The binder covered a mostly helical surface on a protein-disulfide isomerase from Chryseobacterium, where nonpolar side chains lay among charged and polar ones. It was a 113-residue nanobody that reached this surface with all three binding loops, CDR1, CDR2 and CDR3. Every structure and outcome here was predicted by computer, and none was measured in an assay.

Target sequence: MSVLRIPVSPNDHVQGDPNTAKIVLVEYGDYQCPYCGHAFPLVKRFAEEHSDEVAFIFRNFPLTDSHEYAMAAATIAEAAGKQGKFWEMHDLIYNNQNMLNEDMLKECIKALKLDIHKVENDITTANLQDKIETDFEGGVRSGVNGTPSFFVNNQKWEDYDGTYDSFIDLLS

Starting nanobody: QVQLQESGGGLVQPGGSLRLSCAASGTTDSPLALGWYRQAPGKERELVASIFLEDPTNYAESVEGRFTISRDNVKNTLYLQMNSLKPEDTAMYYCRDFLRLSWGQGTQVTVSS

Co-folded model of the target and the binder:
Amino acid sequence: MSVLRIPVSPNDHVQGDPNTAKIVLVEYGDYQCPYCGHAFPLVKRFAEEHSDEVAFIFRNFPLTDSHEYAMAAATIAEAAGKQGKFWEMHDLIYNNQNMLNEDMLKECIKALKLDIHKVENDITTANLQDKIETDFEGGVRSGVNGTPSFFVNNQKWEDYDGTYDSFIDLLS
Amino acid sequence: QVQLQESGGGLVQPGGSLRLSCAASGTTDSPLALGWYRQAPGKERELVASIFLEDPTNYAESVEGRFTISRDNVKNTLYLQMNSLKPEDTAMYYCRDFLRLSWGQGTQVTVSS
């Protein structure tokens, strides 16, 4: 129960190279979770400053019972991913997390100049939600019971404490 | 949570018209992605029309030119104007919020001579 049950694959959103990185960091996260919002700038800094050593993967874990807009945000991020702009949308949503609702997501779509007809078609085919559900179920099987949950080299990272220093310790 | 309630179904003769309504409640903002599905007896539920933002963007080939999806953001209501109805349009019609993964209860449309 302490290991990642779903291996990193080409279907994942990846920054860096998971085949060569010393540290493969997987996050199960929720766009409406305040703790994920807190972690976002720490992870972004860590992955960017240590891009030679770190590969970062984000997987969806929307807590839909508690977070009214978590599924909507995850779906729009995946739609952006179909147009090569997953990370841009991911960052835009977290940077504006305090205003998250469907009107805010509309403005994010416009800001990134996404093809609106493609977004609509991708939403209606259910492929986006299937990917999100696969992420969620894989997280549950891996022992994720809240967000953010991190895995480092396939092992659940229990020492995350909400500080940047905890990420730096992974390099030791 | 968003709740969806359909209305406007009924019995109509071939060539007639109906306007379906779907009222959305339990939310303070306008849903981005809404649609109408239908399910005829013994068939799979199929997408009839969808609207994303202000643009009607998808229609089933079987209804194109006859049905028009629209919405009123002040009333938080989705509409389906159904013209030139055919017996093949007989089905239970459902409202869908794609981003909240919500369904309405359905409204029956029966087209018979």

Residues are numbered sequentially along each chain, not by an antibody scheme.

## Round 1: Pro56 and Leu101

Pro56→Asp in CDR2 and Leu101→Gln in CDR3 produced tighter predicted binding than the starting design. Proline had made no steady contact, whereas Asp56 rested against target Ile116 and hydrogen-bonded to His117, despite the like charge of nearby Glu120. Gln101 kept leucine's contacts with target Met71 and Gln129 and added a hydrogen bond to the latter. Either new bond may have helped, and both mutations were kept.

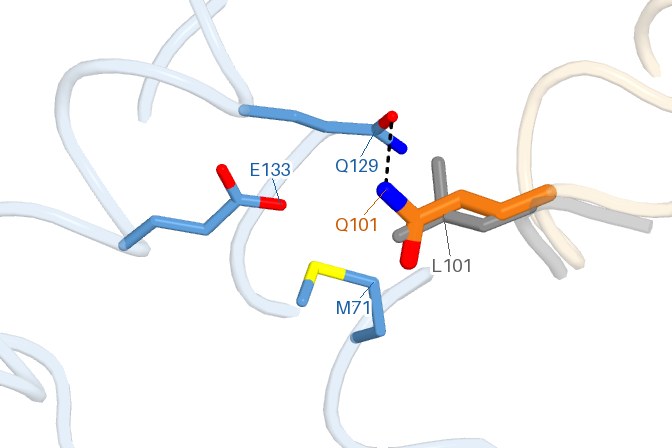
Leu101→Gln beside target Met71, Gln129 and Glu133, with the old side chain gray, the new one orange and target residues blue. In every panel, a dashed line is a polar contact in that particular model; only those that persist from model to model count as bonds in the text.

## Round 2: Phe98 and Leu99

With Phe98→Tyr and Leu99→Ile in CDR3, modelled engagement of the target waned. Tyr98 met target Ile123, Thr124 and Gln129 just as phenylalanine had. Leu99 had nestled against target Ala72, Thr75, Ile76 and Ile123, and isoleucine lost Ile76 while gaining a backbone hydrogen bond to Gln129. Its different branching may have suited this largely nonpolar patch less well. Neither mutation was kept.

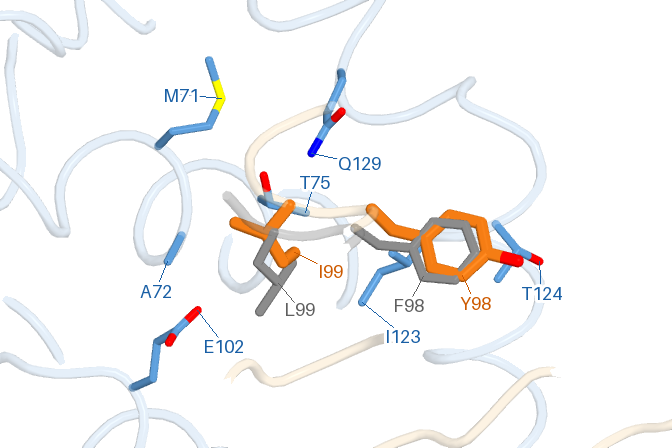
Leu99→Ile and Phe98→Tyr near target Ala72, Thr75, Ile123, Thr124 and Gln129.

## Round 3: Leu32 and Ala33

Leu32→Gly and Ala33→Val in CDR1 appeared to impair predicted binding severely and were dropped. Leu32 had lain against target Glu102 and Lys106, its backbone hydrogen-bonded to the glutamate, while Ala33 only grazed target Ile123. The variant could not be placed reliably, so its contacts were unknown. Glycine may have removed useful packing and loosened the loop.

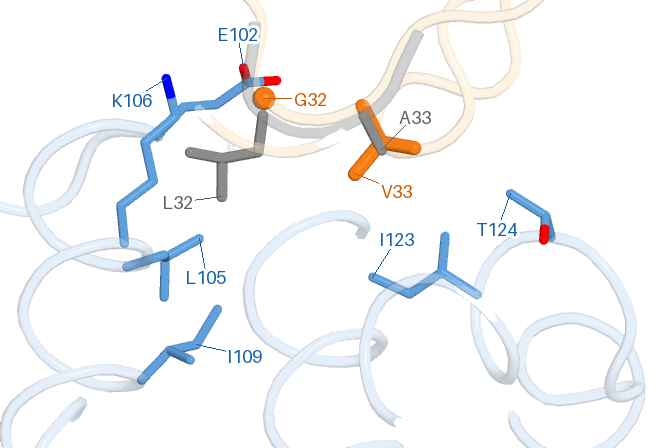
Leu32→Gly and Ala33→Val with target Glu102, Lys106, Ile109 and Ile123.

## Round 4: Ser50 and Leu99

With Ser50→Asn in CDR2 and Leu99→Glu, computed engagement likely faded sharply, and the pair was discarded. Ser50 had hydrogen-bonded to target Glu120, but no dependable structure emerged to show what asparagine did. Putting a charge into leucine's nonpolar patch was a plausible cost, though the two effects could not be separated.

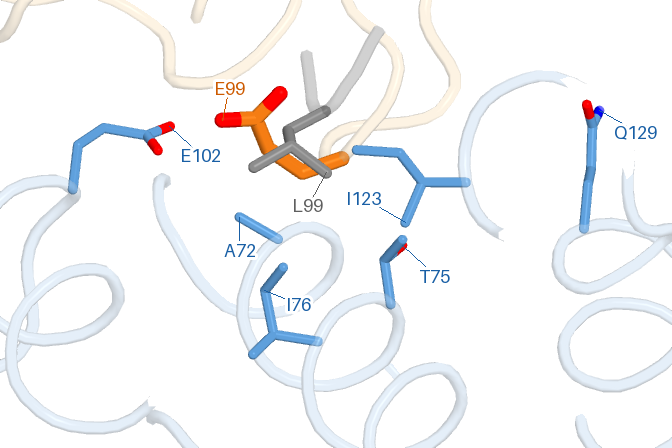
Leu99→Glu with target Ala72, Thr75, Ile76 and Ile123.

## Round 5: Asn58 and Leu99

Relative to the best design so far, Asn58→Arg in CDR2 and Leu99→Gln made a far poorer predicted binder. Asn58 had only brushed target Glu120, and the variant's position on the target was again uncertain. Losing leucine's packing seemed the likelier cause, suggesting that even an uncharged polar group suited that patch badly. Both mutations were left behind.

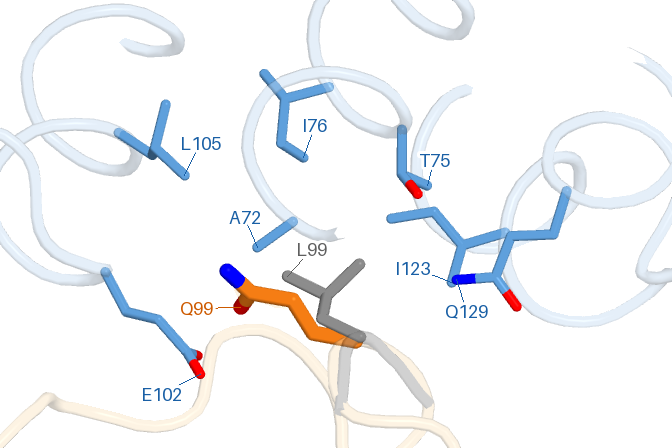
Leu99→Gln, laid onto the earlier design's pose, near target Ala72, Thr75, Ile76 and Ile123.

## Round 6: Ala33 and Arg100

Ala33→Leu and Arg100→Lys gave tighter computed binding than the best design so far, and both were carried forward. Leu33 reached target Glu120 and Ile123, where alanine had hardly made contact. In CDR3, Arg100 had formed salt bridges with target Glu68 and Glu102, and lysine kept only the second. The added packing from Leu33 was the more obvious explanation, although it was not tested alone.

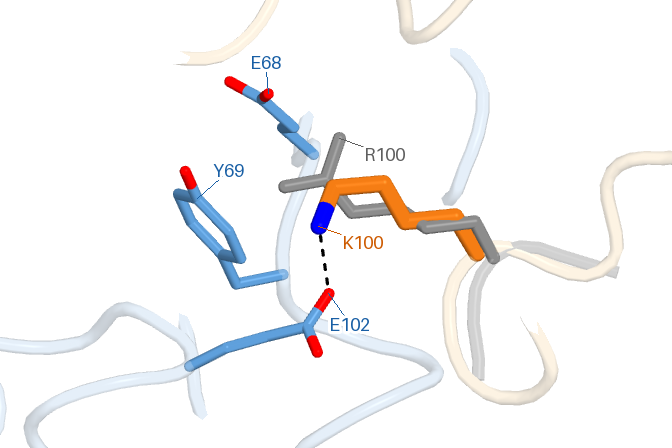
Arg100→Lys beside target Glu68, Tyr69 and Glu102.

## Round 7: Asp56 and Gln101

Predicted engagement by the Asp56→Ile and Gln101→Leu variant weakened, so it was set aside. Ile56 touched target Ile116 but could not keep aspartate's hydrogen bond to His117. Leu101 settled against target Met71 and Gln129, which Gln101 only skimmed in the best design so far. The lost hydrogen bond may have outweighed the extra nonpolar contact.

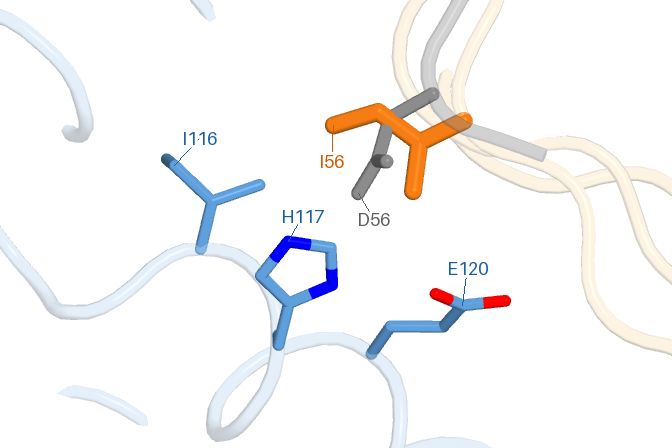
Asp56→Ile beside target Ile116, His117 and Glu120.

## Round 8: Phe52 and Glu54

Phe52→Tyr and Glu54→Gln in CDR2 appeared to harm modelled binding greatly, and neither was retained. Phe52 had covered target Ile116, Val119 and Glu120. Tyrosine hydrogen-bonded to the backbone of Ile116 but lost Val119, while neutral Gln54 gave up glutamate's salt bridge with target Lys110. Disturbed ring packing, the missing charge pair or both could have been responsible.

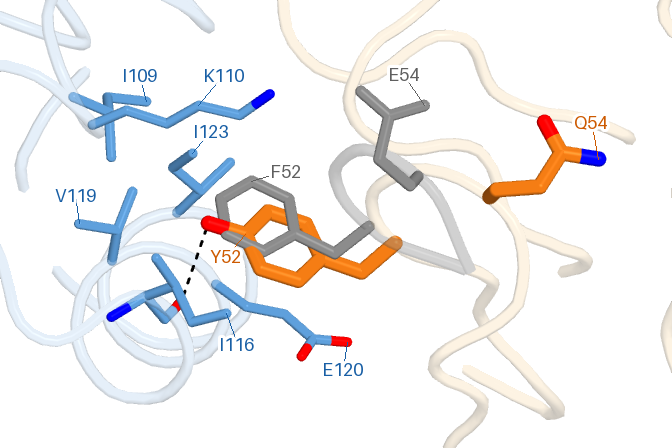
Phe52→Tyr and Glu54→Gln near target Lys110, Ile116, Val119 and Glu120.

## Round 9: Leu53

With Leu53→Ile in CDR2, predicted engagement likely intensified, and the mutation was kept. Both side chains touched target Lys106, Ile109 and Ile116, so those contacts did not explain the gain. Nearby, binder Glu54 and Asp56 gained packing against target Ile116 and His117 respectively, and binder Asn58 hydrogen-bonded to target Asn121. Isoleucine's shape may have seated the whole loop better.

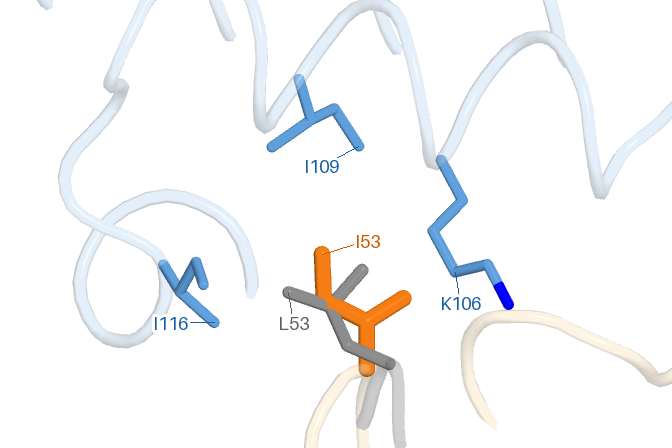
Leu53→Ile against target Lys106, Ile109 and Ile116.

## Round 10: Asp56 and Leu99

Asp56→Asn and Leu99→Asp made the nanobody a much poorer predicted binder than the best design so far, and both were dropped. Asn56 preserved the contacts with target Ile116 and His117, including the hydrogen bond. Asp99, however, left the nonpolar patch and sat against target Glu102, another negative charge. Lost packing and repulsion there probably did most of the damage.

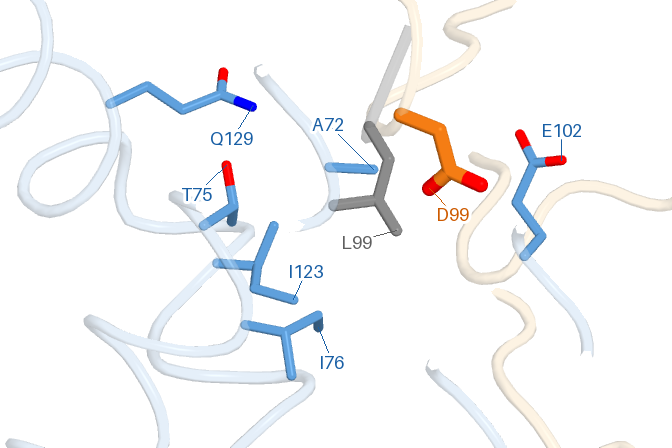
Leu99→Asp with target Ala72, Thr75, Ile76, Glu102 and Ile123.

## Round 11: Phe52 and Ile53

Phe52→Trp and Ile53→Val produced far looser modelled binding and were not kept. Tryptophan added target Ile109 and Ile123 to phenylalanine's contacts, while the shorter valine lost Ile109. Binder Glu54 and Asp56 also came away from target Ile116, and binder Asn58 lost its hydrogen bond to target Asn121. The bigger ring, its smaller neighbour or both may have unseated the loop.

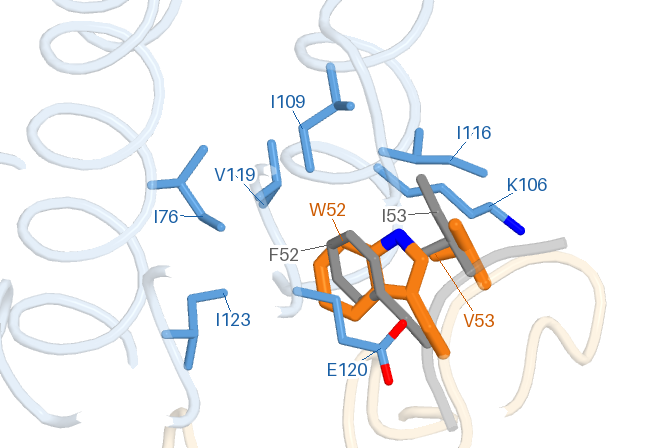
Phe52→Trp and Ile53→Val among target Lys106, Ile109, Ile116, Val119 and Ile123.

## Round 12: Ser30 and Gln101

With Ser30→Tyr in CDR1 and Gln101→Leu, computed engagement persisted about unchanged, and the best design so far stayed in place. Like serine, Tyr30 scarcely reached target Glu102. Leu101 still lay against target Met71 and Gln129 but lacked glutamine's hydrogen bond. That bond seemed dispensable, hinting that position 56 had mattered more in rounds 1 and 7.

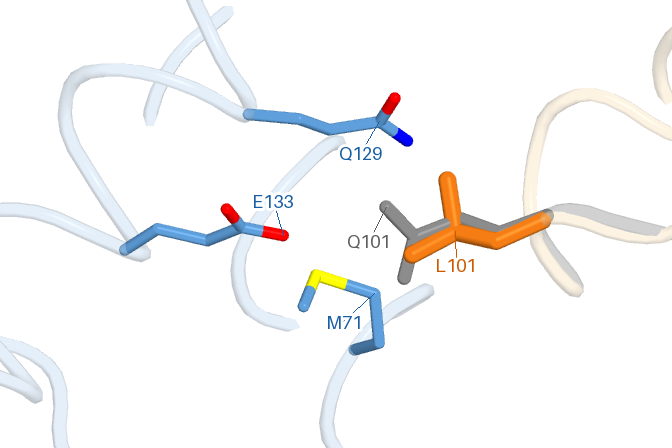
Gln101→Leu beside target Met71, Gln129 and Glu133.

## Round 13: Ser30 and Leu99

Ser30→Gly and Leu99→Glu appeared to weaken predicted binding drastically and were discarded. Position 30 made little contact before or after. Glu99 kept only target Ala72 from leucine's patch, and binder Leu32 lost its backbone hydrogen bond to target Glu102. This fitted the idea that a carboxylate, which is costly to remove from water, could not replace leucine here.

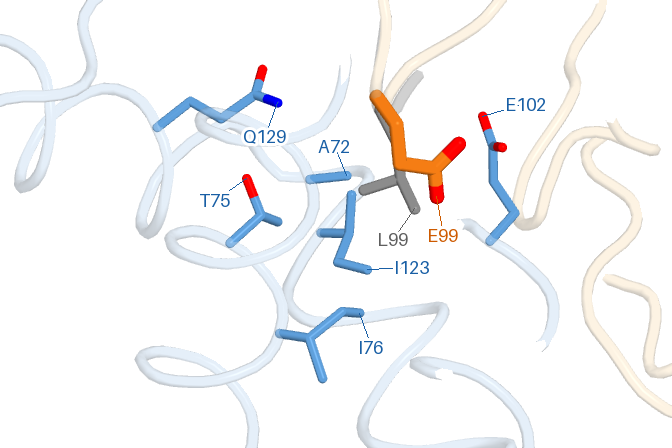
Leu99→Glu near target Ala72, Thr75, Ile76, Glu102 and Ile123.

## Round 14: Asn58 and Leu99

With Asn58→Arg and Leu99→Asp, modelled engagement likely faded, and neither mutation was adopted. Asp99 again traded the nonpolar patch for the like charge of target Glu102. Asn58 had touched target His117 and hydrogen-bonded to Asn121, whereas Arg58 hydrogen-bonded to target Glu120, Asn121 and Thr124. Those bonds may explain why the decline was milder than in round 10, though arginine was never tried alone.

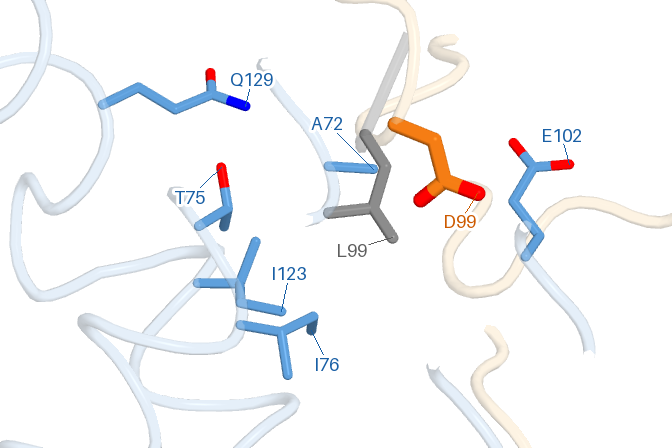
Leu99→Asp near target Ala72, Ile76, Glu102 and Ile123.

## Round 15: Lys100

Relative to the best design so far, Lys100→His made a roughly equivalent predicted binder, so lysine stayed. Histidine replaced the salt bridge to target Glu102 with a hydrogen bond and packing against the same residue. A polar partner for that glutamate apparently sufficed.

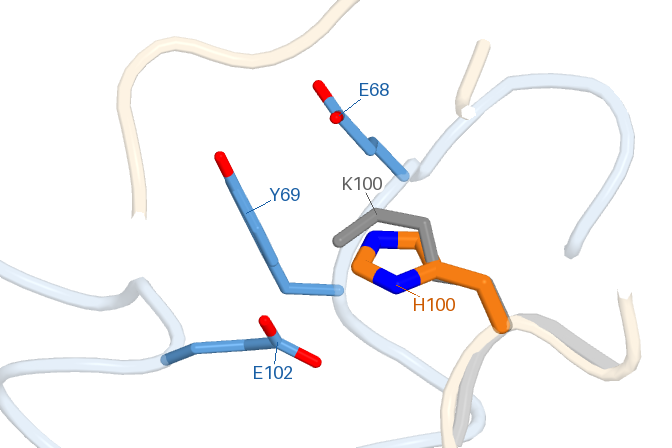
Lys100→His beside target Glu68, Tyr69 and Glu102.

## The resulting design

The overall best design came from round 9 and carried Ala33→Leu, Leu53→Ile, Pro56→Asp, Arg100→Lys and Leu101→Gln. It was predicted to bind far better than the starting nanobody, with a confidently modelled interface.

Final sequence: QVQLQESGGGLVQPGGSLRLSCAASGTTDSPLLLGWYRQAPGKERELVASIFIEDDTNYAESVEGRFTISRDNVKNTLYLQMNSLKPEDTAMYYCRDFLKQSWGQGTQVTVSS

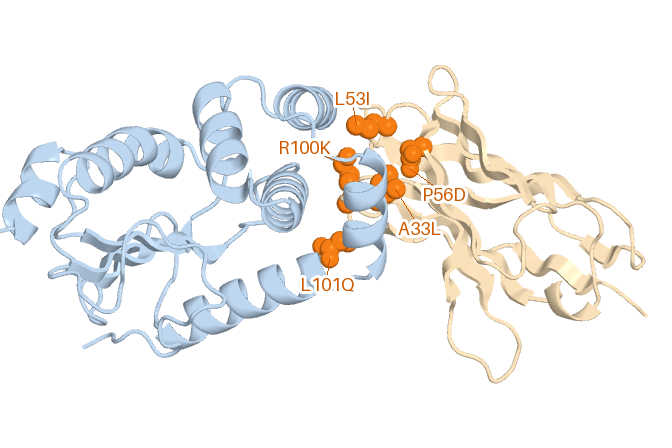
The whole final complex, with the target pale blue, the binder pale orange and side chains that differ from the start as orange spheres.

## What this target wants from a binder

The predictions most consistently favored leucine at binder position 99, against target Ala72, Thr75, Ile76 and Ile123. Every variant with isoleucine, glutamine, glutamate or aspartate there fared worse, although each carried a second mutation. The favored design extended this nonpolar contact through Leu32, Leu33, Phe52, Ile53 and Phe98, with only Ile53's benefit shown in isolation.

Around that core, the predictions favored polar partners: a hydrogen-bonding residue such as Asp56 for target His117, Ser50 for target Glu120, and lysine or histidine at position 100 for target Glu102. Binder positions 30 and 101 looked tolerant. The changes to avoid were polar or acidic residues at 99 and, on the evidence of paired mutations, glycine at 32, a larger ring at 52, a smaller side chain at 53 and loss of the charge at 54.